# Tuning a helical minibinder against a nucleotidyl transferase domain

The starting design is a 63-residue helical minibinder that sits against a largely hydrophobic surface of its target, a polymerase nucleotidyl transferase domain-containing protein from Gammaproteobacteria.

Target sequence: MDQAALAKRIGEVLREVPGVGSAFLGGSHGRDEADPYSDVDVYVVVANADDVSDVLTRVSQVLQRIAPILFSKTLPNARTINCITDDWLRFDLTVVNGFELAFLTGGKVKPLFDELGLSEPLSKAKPSPSQPTPEALLDIVNEFIRVLGLSVVVQGRNVTS

Starting design: SRRELLKLAFELAVRLGFEEMIEVVEAGRKGFESVEDALDFIEDKGYPDVPDVIERIRRVLRQ

Here is the predicted structure of the unmutated complex.
């Protein structure tokens, strides 16, 4: 199996995992700079930001549907599963929400599938000069959504009417 | 809809950038009284590439 076939199979399997809304190639594949020795880096984008832990668990349970797995390890960040196939291809699955995808990759991604509709706004992403932890990023994103969203959601309309 | 507004909020955040999101959040902790106050703050700061997203949010709010 080559890297392109592996990426396609990852997309086919991930599309069936409950809670996954989109999946993107990152790293060298996302930048169109991949070579035969590149890892296949996949960002698994949750439909609901609260589901990251559950989706990580579900993804870890379907690795054998992707390929025969020689080795897999969930990293200490509780977001990434490192995998090696029995024919020595390396791939990583990193579970994120859309904000994390945008700010961690700077939008340098290629879709495997995109049911959340993230591709167009990601084309406008810019690199962050700081590299926040996922926890700090999530806190700021949640507060940003709260500042913009709560009074809008409650009213459902223009606030002047 | 809430879902439409969340998509626009995502686009706004992406165009602002992380540091600029922090500025908006910090201003909001001092007390935006409405979403219109938050949008006015963002507009008045003069961040690049956001005026069209702000107008799209305002249009949804007027529905």

Every structure and effect on binding here comes from computation, not experiment.

Binder helix 1 sets F10 among target G98, F99, A102, L118 and P121. Helix 2 lays F18 and M21 against the patch around target I140, and helix 3 reaches target L148. Side chains from the first two helices surround target F144. Throughout, residues numbered up to 63 are the binder's, and higher numbers are the target's.

## 1. A9V+V35S

A9 in helix 1 only grazes target F144, I145 and L148, while V35 in helix 3 rests on L148 and makes a backbone hydrogen bond to S151. The pair is predicted to give a better binder than the starting design, and both substitutions are kept.

V9 now sits against F144, S35 hydrogen-bonds to the L148 backbone, and binder A38 also meets L148. Valine may fill space that alanine leaves empty, though either substitution could be responsible.

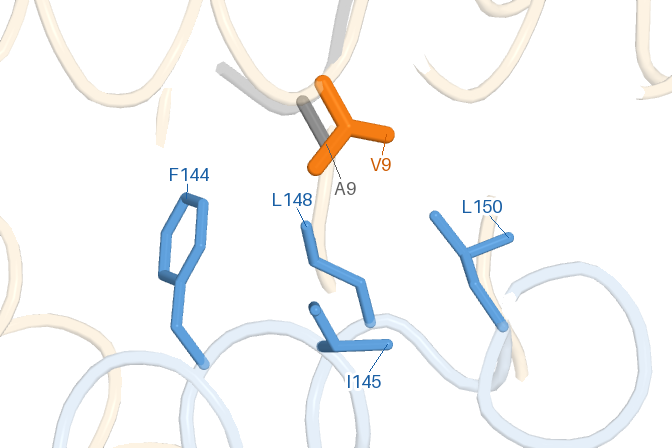
A9V beside target F144, I145 and L148, with the old side chain gray, the new one orange and target residues blue. Dashes in these pictures mark polar contacts in a single prediction; only those that persist from model to model count as bonds in the text.

## 2. V14A+I22L

V14 in helix 1 contacts target A125, and I22 in helix 2 contacts I140. Predicted affinity turns out lower than for the best design so far, so the pair is dropped.

Both contacts survive, and the model even adds a backbone hydrogen bond from A14 to target K126 and a salt bridge from binder E11 to K124. The contacts do not explain the loss.

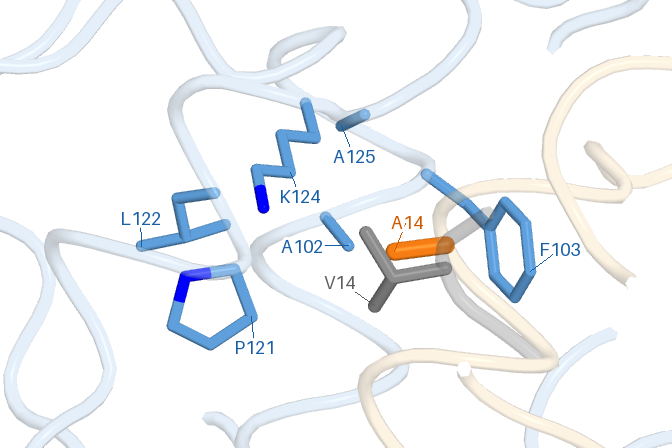
V14A near target A102, P121 and A125.

## 3. A13L+R15L

In helix 1, A13 lies against target F99 and F144, while R15 brushes E120, K124 and K126. Set against the best design so far, this variant is modelled as a far weaker binder and is discarded.

L13 meets the same two rings, and L15 leans on K124. Leucine may be too bulky for position 13, but no lost contact demonstrates this, and removing the arginine could matter too.

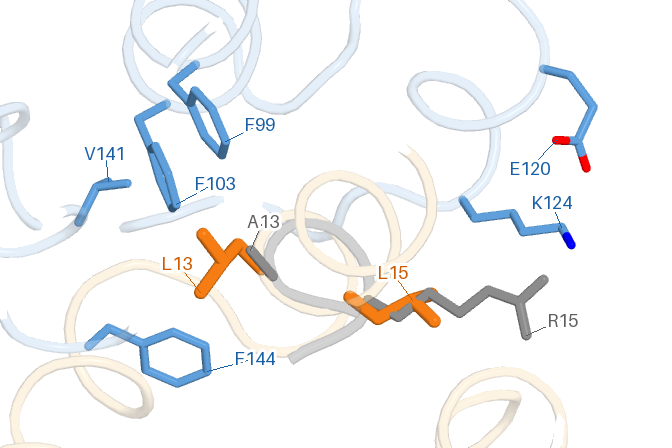
A13L+R15L with target F99, K124 and F144.

## 4. R2D+M21A

R2, early in helix 1, has no stable partner at this stage, whereas M21 in helix 2 nestles among target F103, I140, V141 and F144. With these substitutions, the design is expected to bind far worse, and neither is kept.

No reliable bound arrangement emerges. Stripping methionine from its hydrophobic patch is the likelier cause, although the charge reversal is not tested separately.

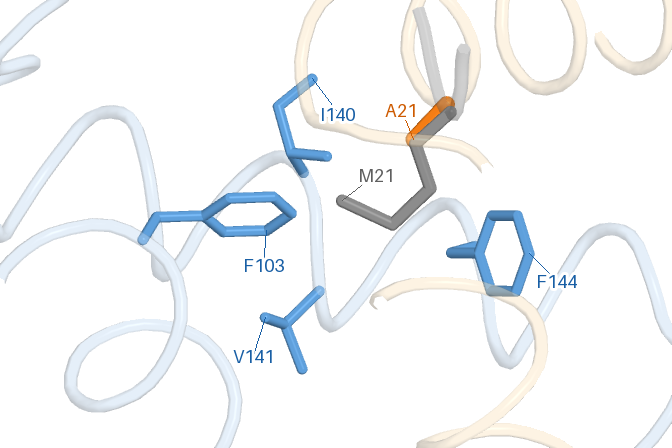
M21A with target F103, I140, V141 and F144.

## 5. L6I+F10L

L6 in helix 1 skims target V154, and F10, a turn along, fills the pocket between F99 and P121. The variant is computed to lower affinity and is set aside.

I6 only grazes F99. L10 keeps F99 and P121 but loses G98, A102 and L118, suggesting that leucine cannot span the pocket as a flat ring does.

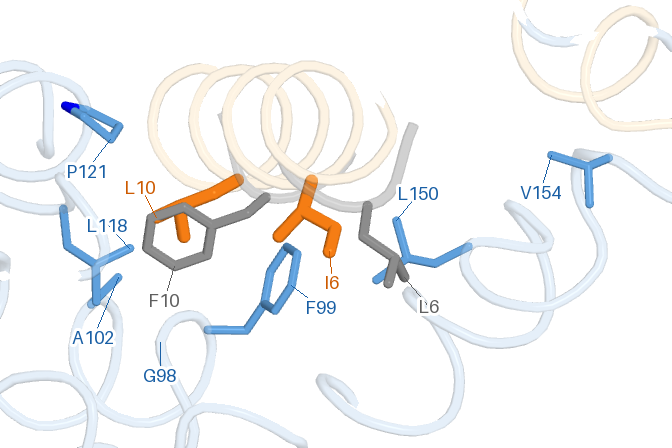
L6I+F10L near target F99, L118, P121 and V154.

## 6. R2E+K7L

Neither R2 nor K7, both in helix 1, holds a lasting contact with the target. The prediction is a better binder than the best design so far, and both substitutions carry forward.

E2 lightly touches target V154 and R157, and L7 skims the loop from L116 to L118. Further along, binder F10 gains L122, while V14 gains P121 and a backbone hydrogen bond with K126. The benefit may be indirect, through a better-seated helix.

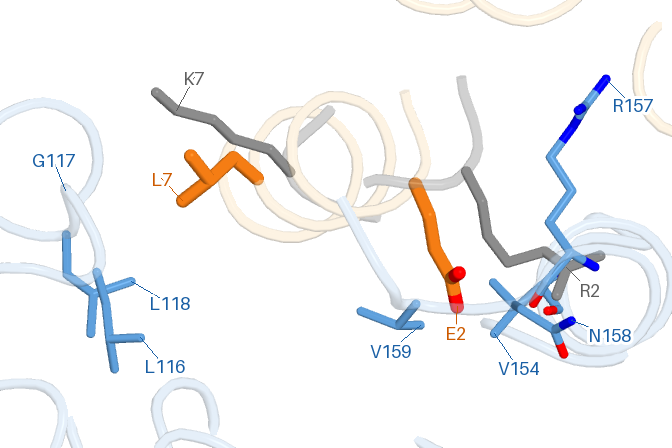
R2E+K7L near target L116, L118, V154 and R157.

## 7. L7D+F10M

L7 skims that target loop, and F10 occupies its pocket, now including L122. Computed affinity comes out lower, so L7 and F10 stay.

D7 finds no steady partner. M10 touches F99 and V141 but leaves the rest of the pocket, and binder E11 and V14 both lose P121. Losing the ring plausibly unseats this stretch of helix, though the aspartate may contribute.

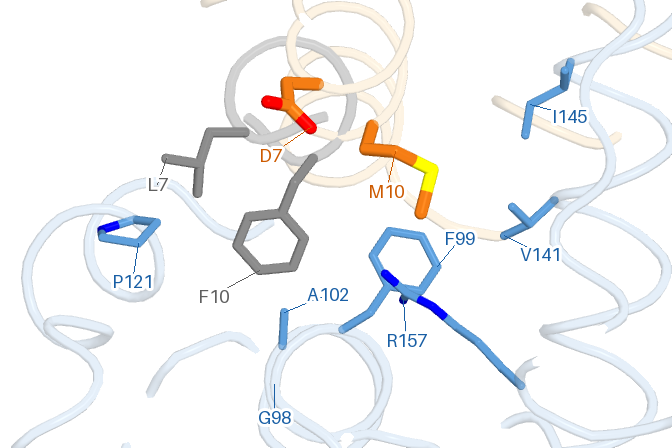
L7D+F10M with target F99, A102, P121 and V141.

## 8. E11A+F41W

E11 in helix 1 rests on target P121 and here forms a salt bridge with K124, while F41 in helix 3 has no regular target contact. This variant is predicted to be a stronger binder than the best design so far, and replaces it.

A11 keeps P121, binder V14 gains A102, and W41 remains off the interface. The salt bridge seems dispensable. Removing a negative charge near target E120 might help, as might an effect of W41 within the binder.

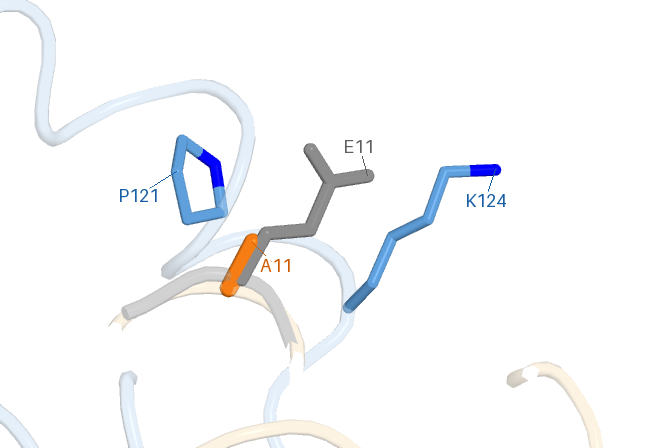
E11A beside target P121 and K124.

## 9. F10W+I42M

F10 sits in its pocket beside target F99, and I42 in helix 3 just reaches L148. If both are replaced, the design is expected to bind far worse, so neither substitution is adopted.

W10 keeps most of the pocket and adds V159 and T160 but loses A102. M42 meets F144 and L148, while binder V9 loses F144. Either newcomer may disturb the existing fit despite the added contacts.

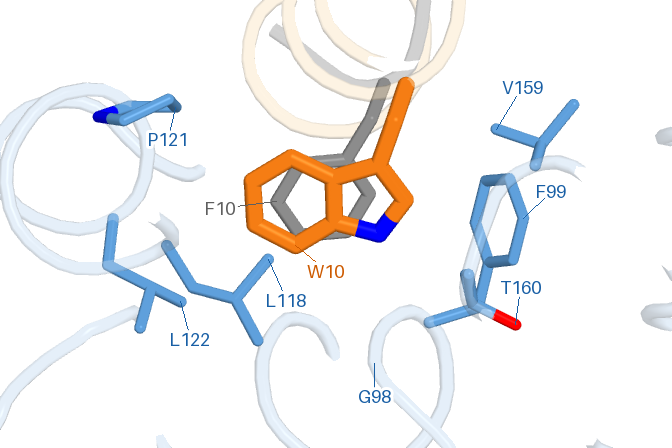
F10W among target F99, L118, P121, V159 and T160.

## 10. F10S+M21K

F10 and M21 occupy the hydrophobic patches around target F99 and I140, respectively. The variant is computed to lower affinity sharply and is dropped.

The binder can no longer be placed with confidence. Serine would presumably leave one pocket empty, and lysine would bring a charge into the other.

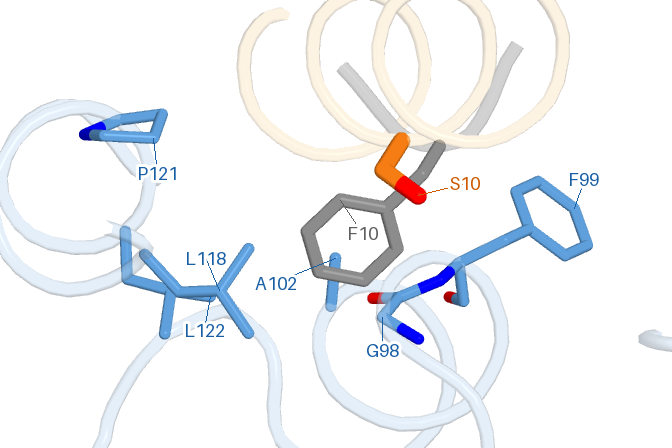
F10S with target F99, A102, L118 and P121.

## 11. E2A+F18M

E2 currently has no firm contact, while F18 in helix 2 lies among target F103, P132, L137 and I140. The prediction puts this pair about level with the best design so far, which stays unchanged.

A2 grazes V153, and M18 keeps only F103 and I140. Binder E19 loses its hydrogen bond to S130 and V14 loses A102, but L5 gains V153. Position 18 may tolerate another hydrophobic side chain, or gains and losses may cancel.

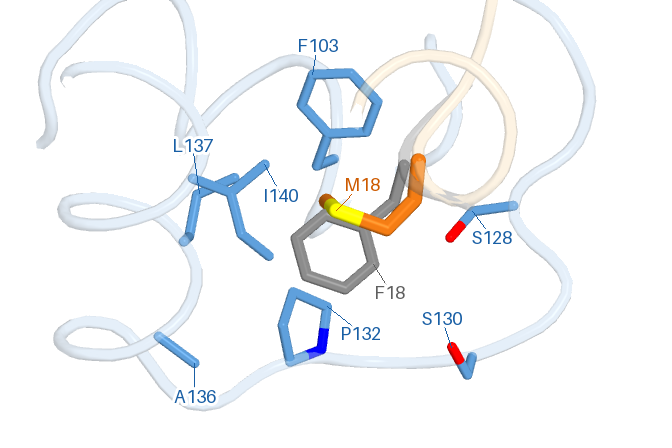
F18M near target F103, P132, L137 and I140.

## 12. L6W+I22V+L39F+D44E

L6 has no steady partner, and I22 contacts target I140. In helix 3, L39 grazes L148 and D44 is off the interface. Predicted affinity turns out higher, and all four substitutions are kept.

W6 lies against F99, L118, V154, N158 and V159 and hydrogen-bonds to the backbones of Q155 and N158, while neighbouring L5 gains V153 and V154. F39 settles on L148, V22 keeps I140, E44 stays clear, and binder A13 loses F144. Tryptophan, offering both a broad ring and a hydrogen-bond donor, looks well suited to this loop, but its contribution is not isolated.

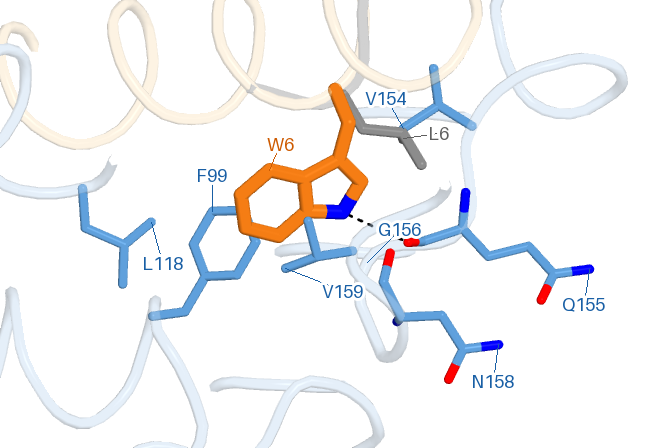
L6W among target F99, L118, V154, Q155, N158 and V159.

## 13. R3I+L16D

In helix 1, R3 now hydrogen-bonds to the backbones of target E115 and L116 and touches T160, while L16 rests on F144. Against the best design so far, the variant is modelled as a much weaker binder and is rejected.

There is no dependable bound structure to inspect. An isoleucine side chain cannot donate hydrogen bonds, and aspartate is a poor partner for an aromatic face, so both could hurt.

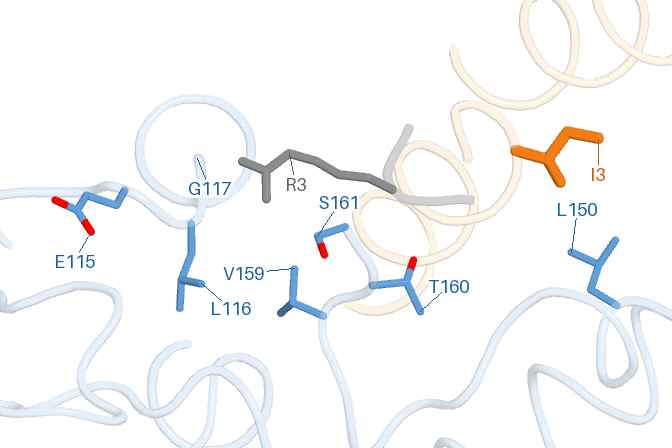
R3I laid onto the earlier design's pose, near target E115, L116 and T160.

## 14. A13I+L16N

A13 touches target F99, and L16 touches F144. With these substitutions, binding is expected to be far worse, and neither is retained.

Again the model finds no convincing placement. The result fits the earlier losses at both positions: probably too much bulk at 13, unwelcome polarity at 16, or both.

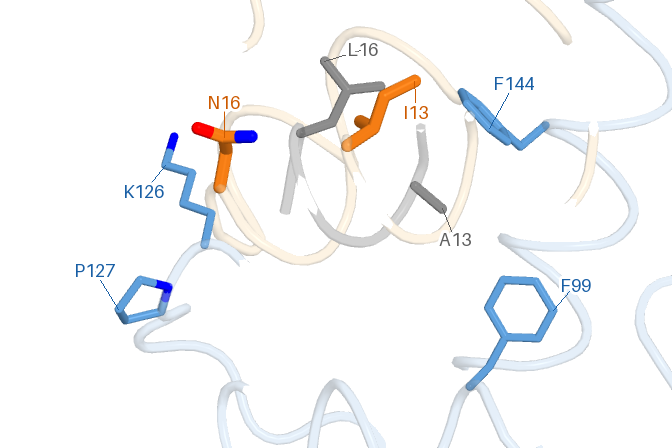
A13I+L16N laid onto the earlier design's pose, beside target F99 and F144.

## 15. V9A+M21V

V9 contacts target F144 and I145, and M21 spans F103, I140, V141 and F144. The variant is computed to reduce affinity and is not kept.

A9 makes only glancing contacts and V21 retains just F144, although binder A13 regains that ring. Both shorter side chains seem to leave hydrophobic surface unfilled.

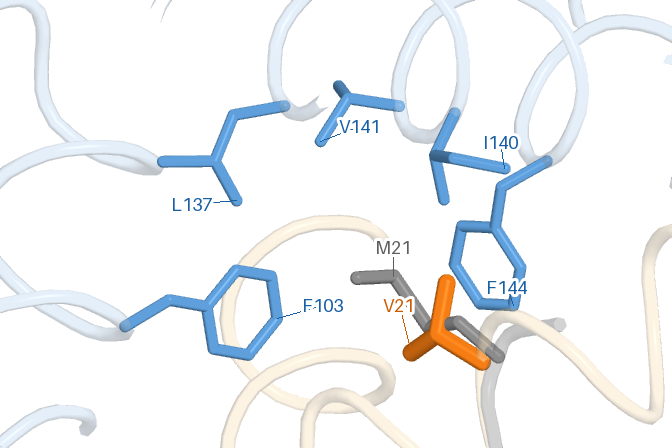
M21V with target F103, I140, V141 and F144.

## 16. V14W+I42W

V14 fits among target A102, P121 and A125, its backbone hydrogen-bonded to that of K126, while I42 grazes L148. The pair is predicted to make a far poorer binder than the best design so far and is discarded.

No trustworthy complex results. Tryptophan probably overfills the space at 14, though crowding at 42 is also possible.

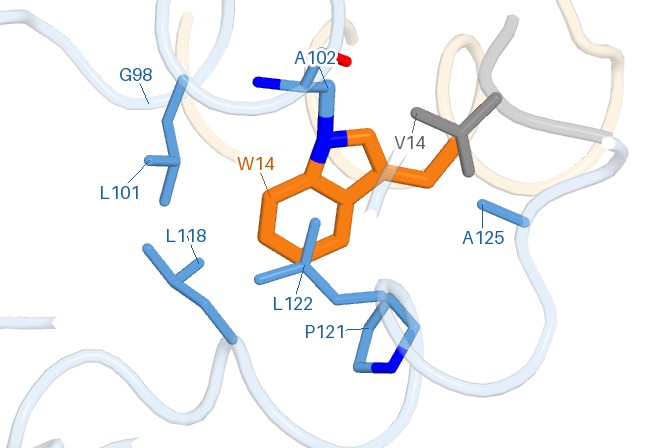
V14W near target A102, P121 and A125.

## The final design and what the target wants

The overall best is variant 12, which carries R2E+L6W+K7L+A9V+E11A+I22V+V35S+L39F+F41W+D44E. Its interface is confidently modelled, and it is predicted to bind far better than the starting design.

Final design: SERELWLLVFALAVRLGFEEMVEVVEAGRKGFESSEDAFDWIEEKGYPDVPDVIERIRRVLRQ

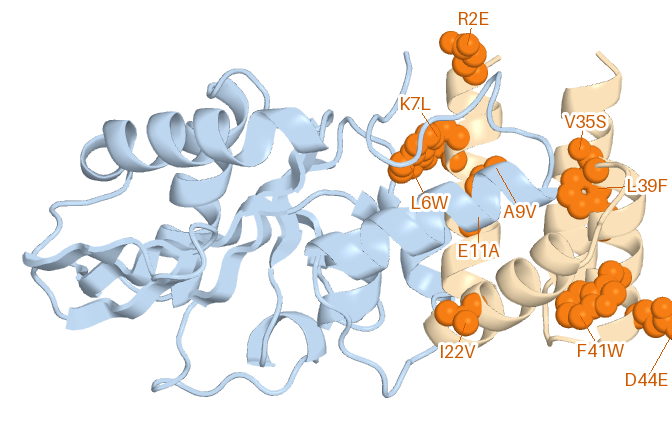
The whole final complex, with the target pale blue, the binder pale orange and side chains that differ from the start as orange spheres.

Because substitutions always come in groups, preferences at single positions are inferences. The predictions favor a closely fitted hydrophobic core: phenylalanine at binder position 10 beside target F99, methionine at 21 reaching from F103 to F144, and valine at 9 and leucine at 16 against F144. Position 13 seems best kept as alanine and 14 as valine, while 18 may accept methionine.

Around that core, the favored design has W6 and R3 hydrogen-bonding to target loop backbone, with S35 and F39 holding target L148. The predictions argue against shortening the side chain at 21, replacing the ring at 10 even with a larger one, adding bulk at 13 or 14 and perhaps 42, and putting polar or charged residues at 10, 16 or 21.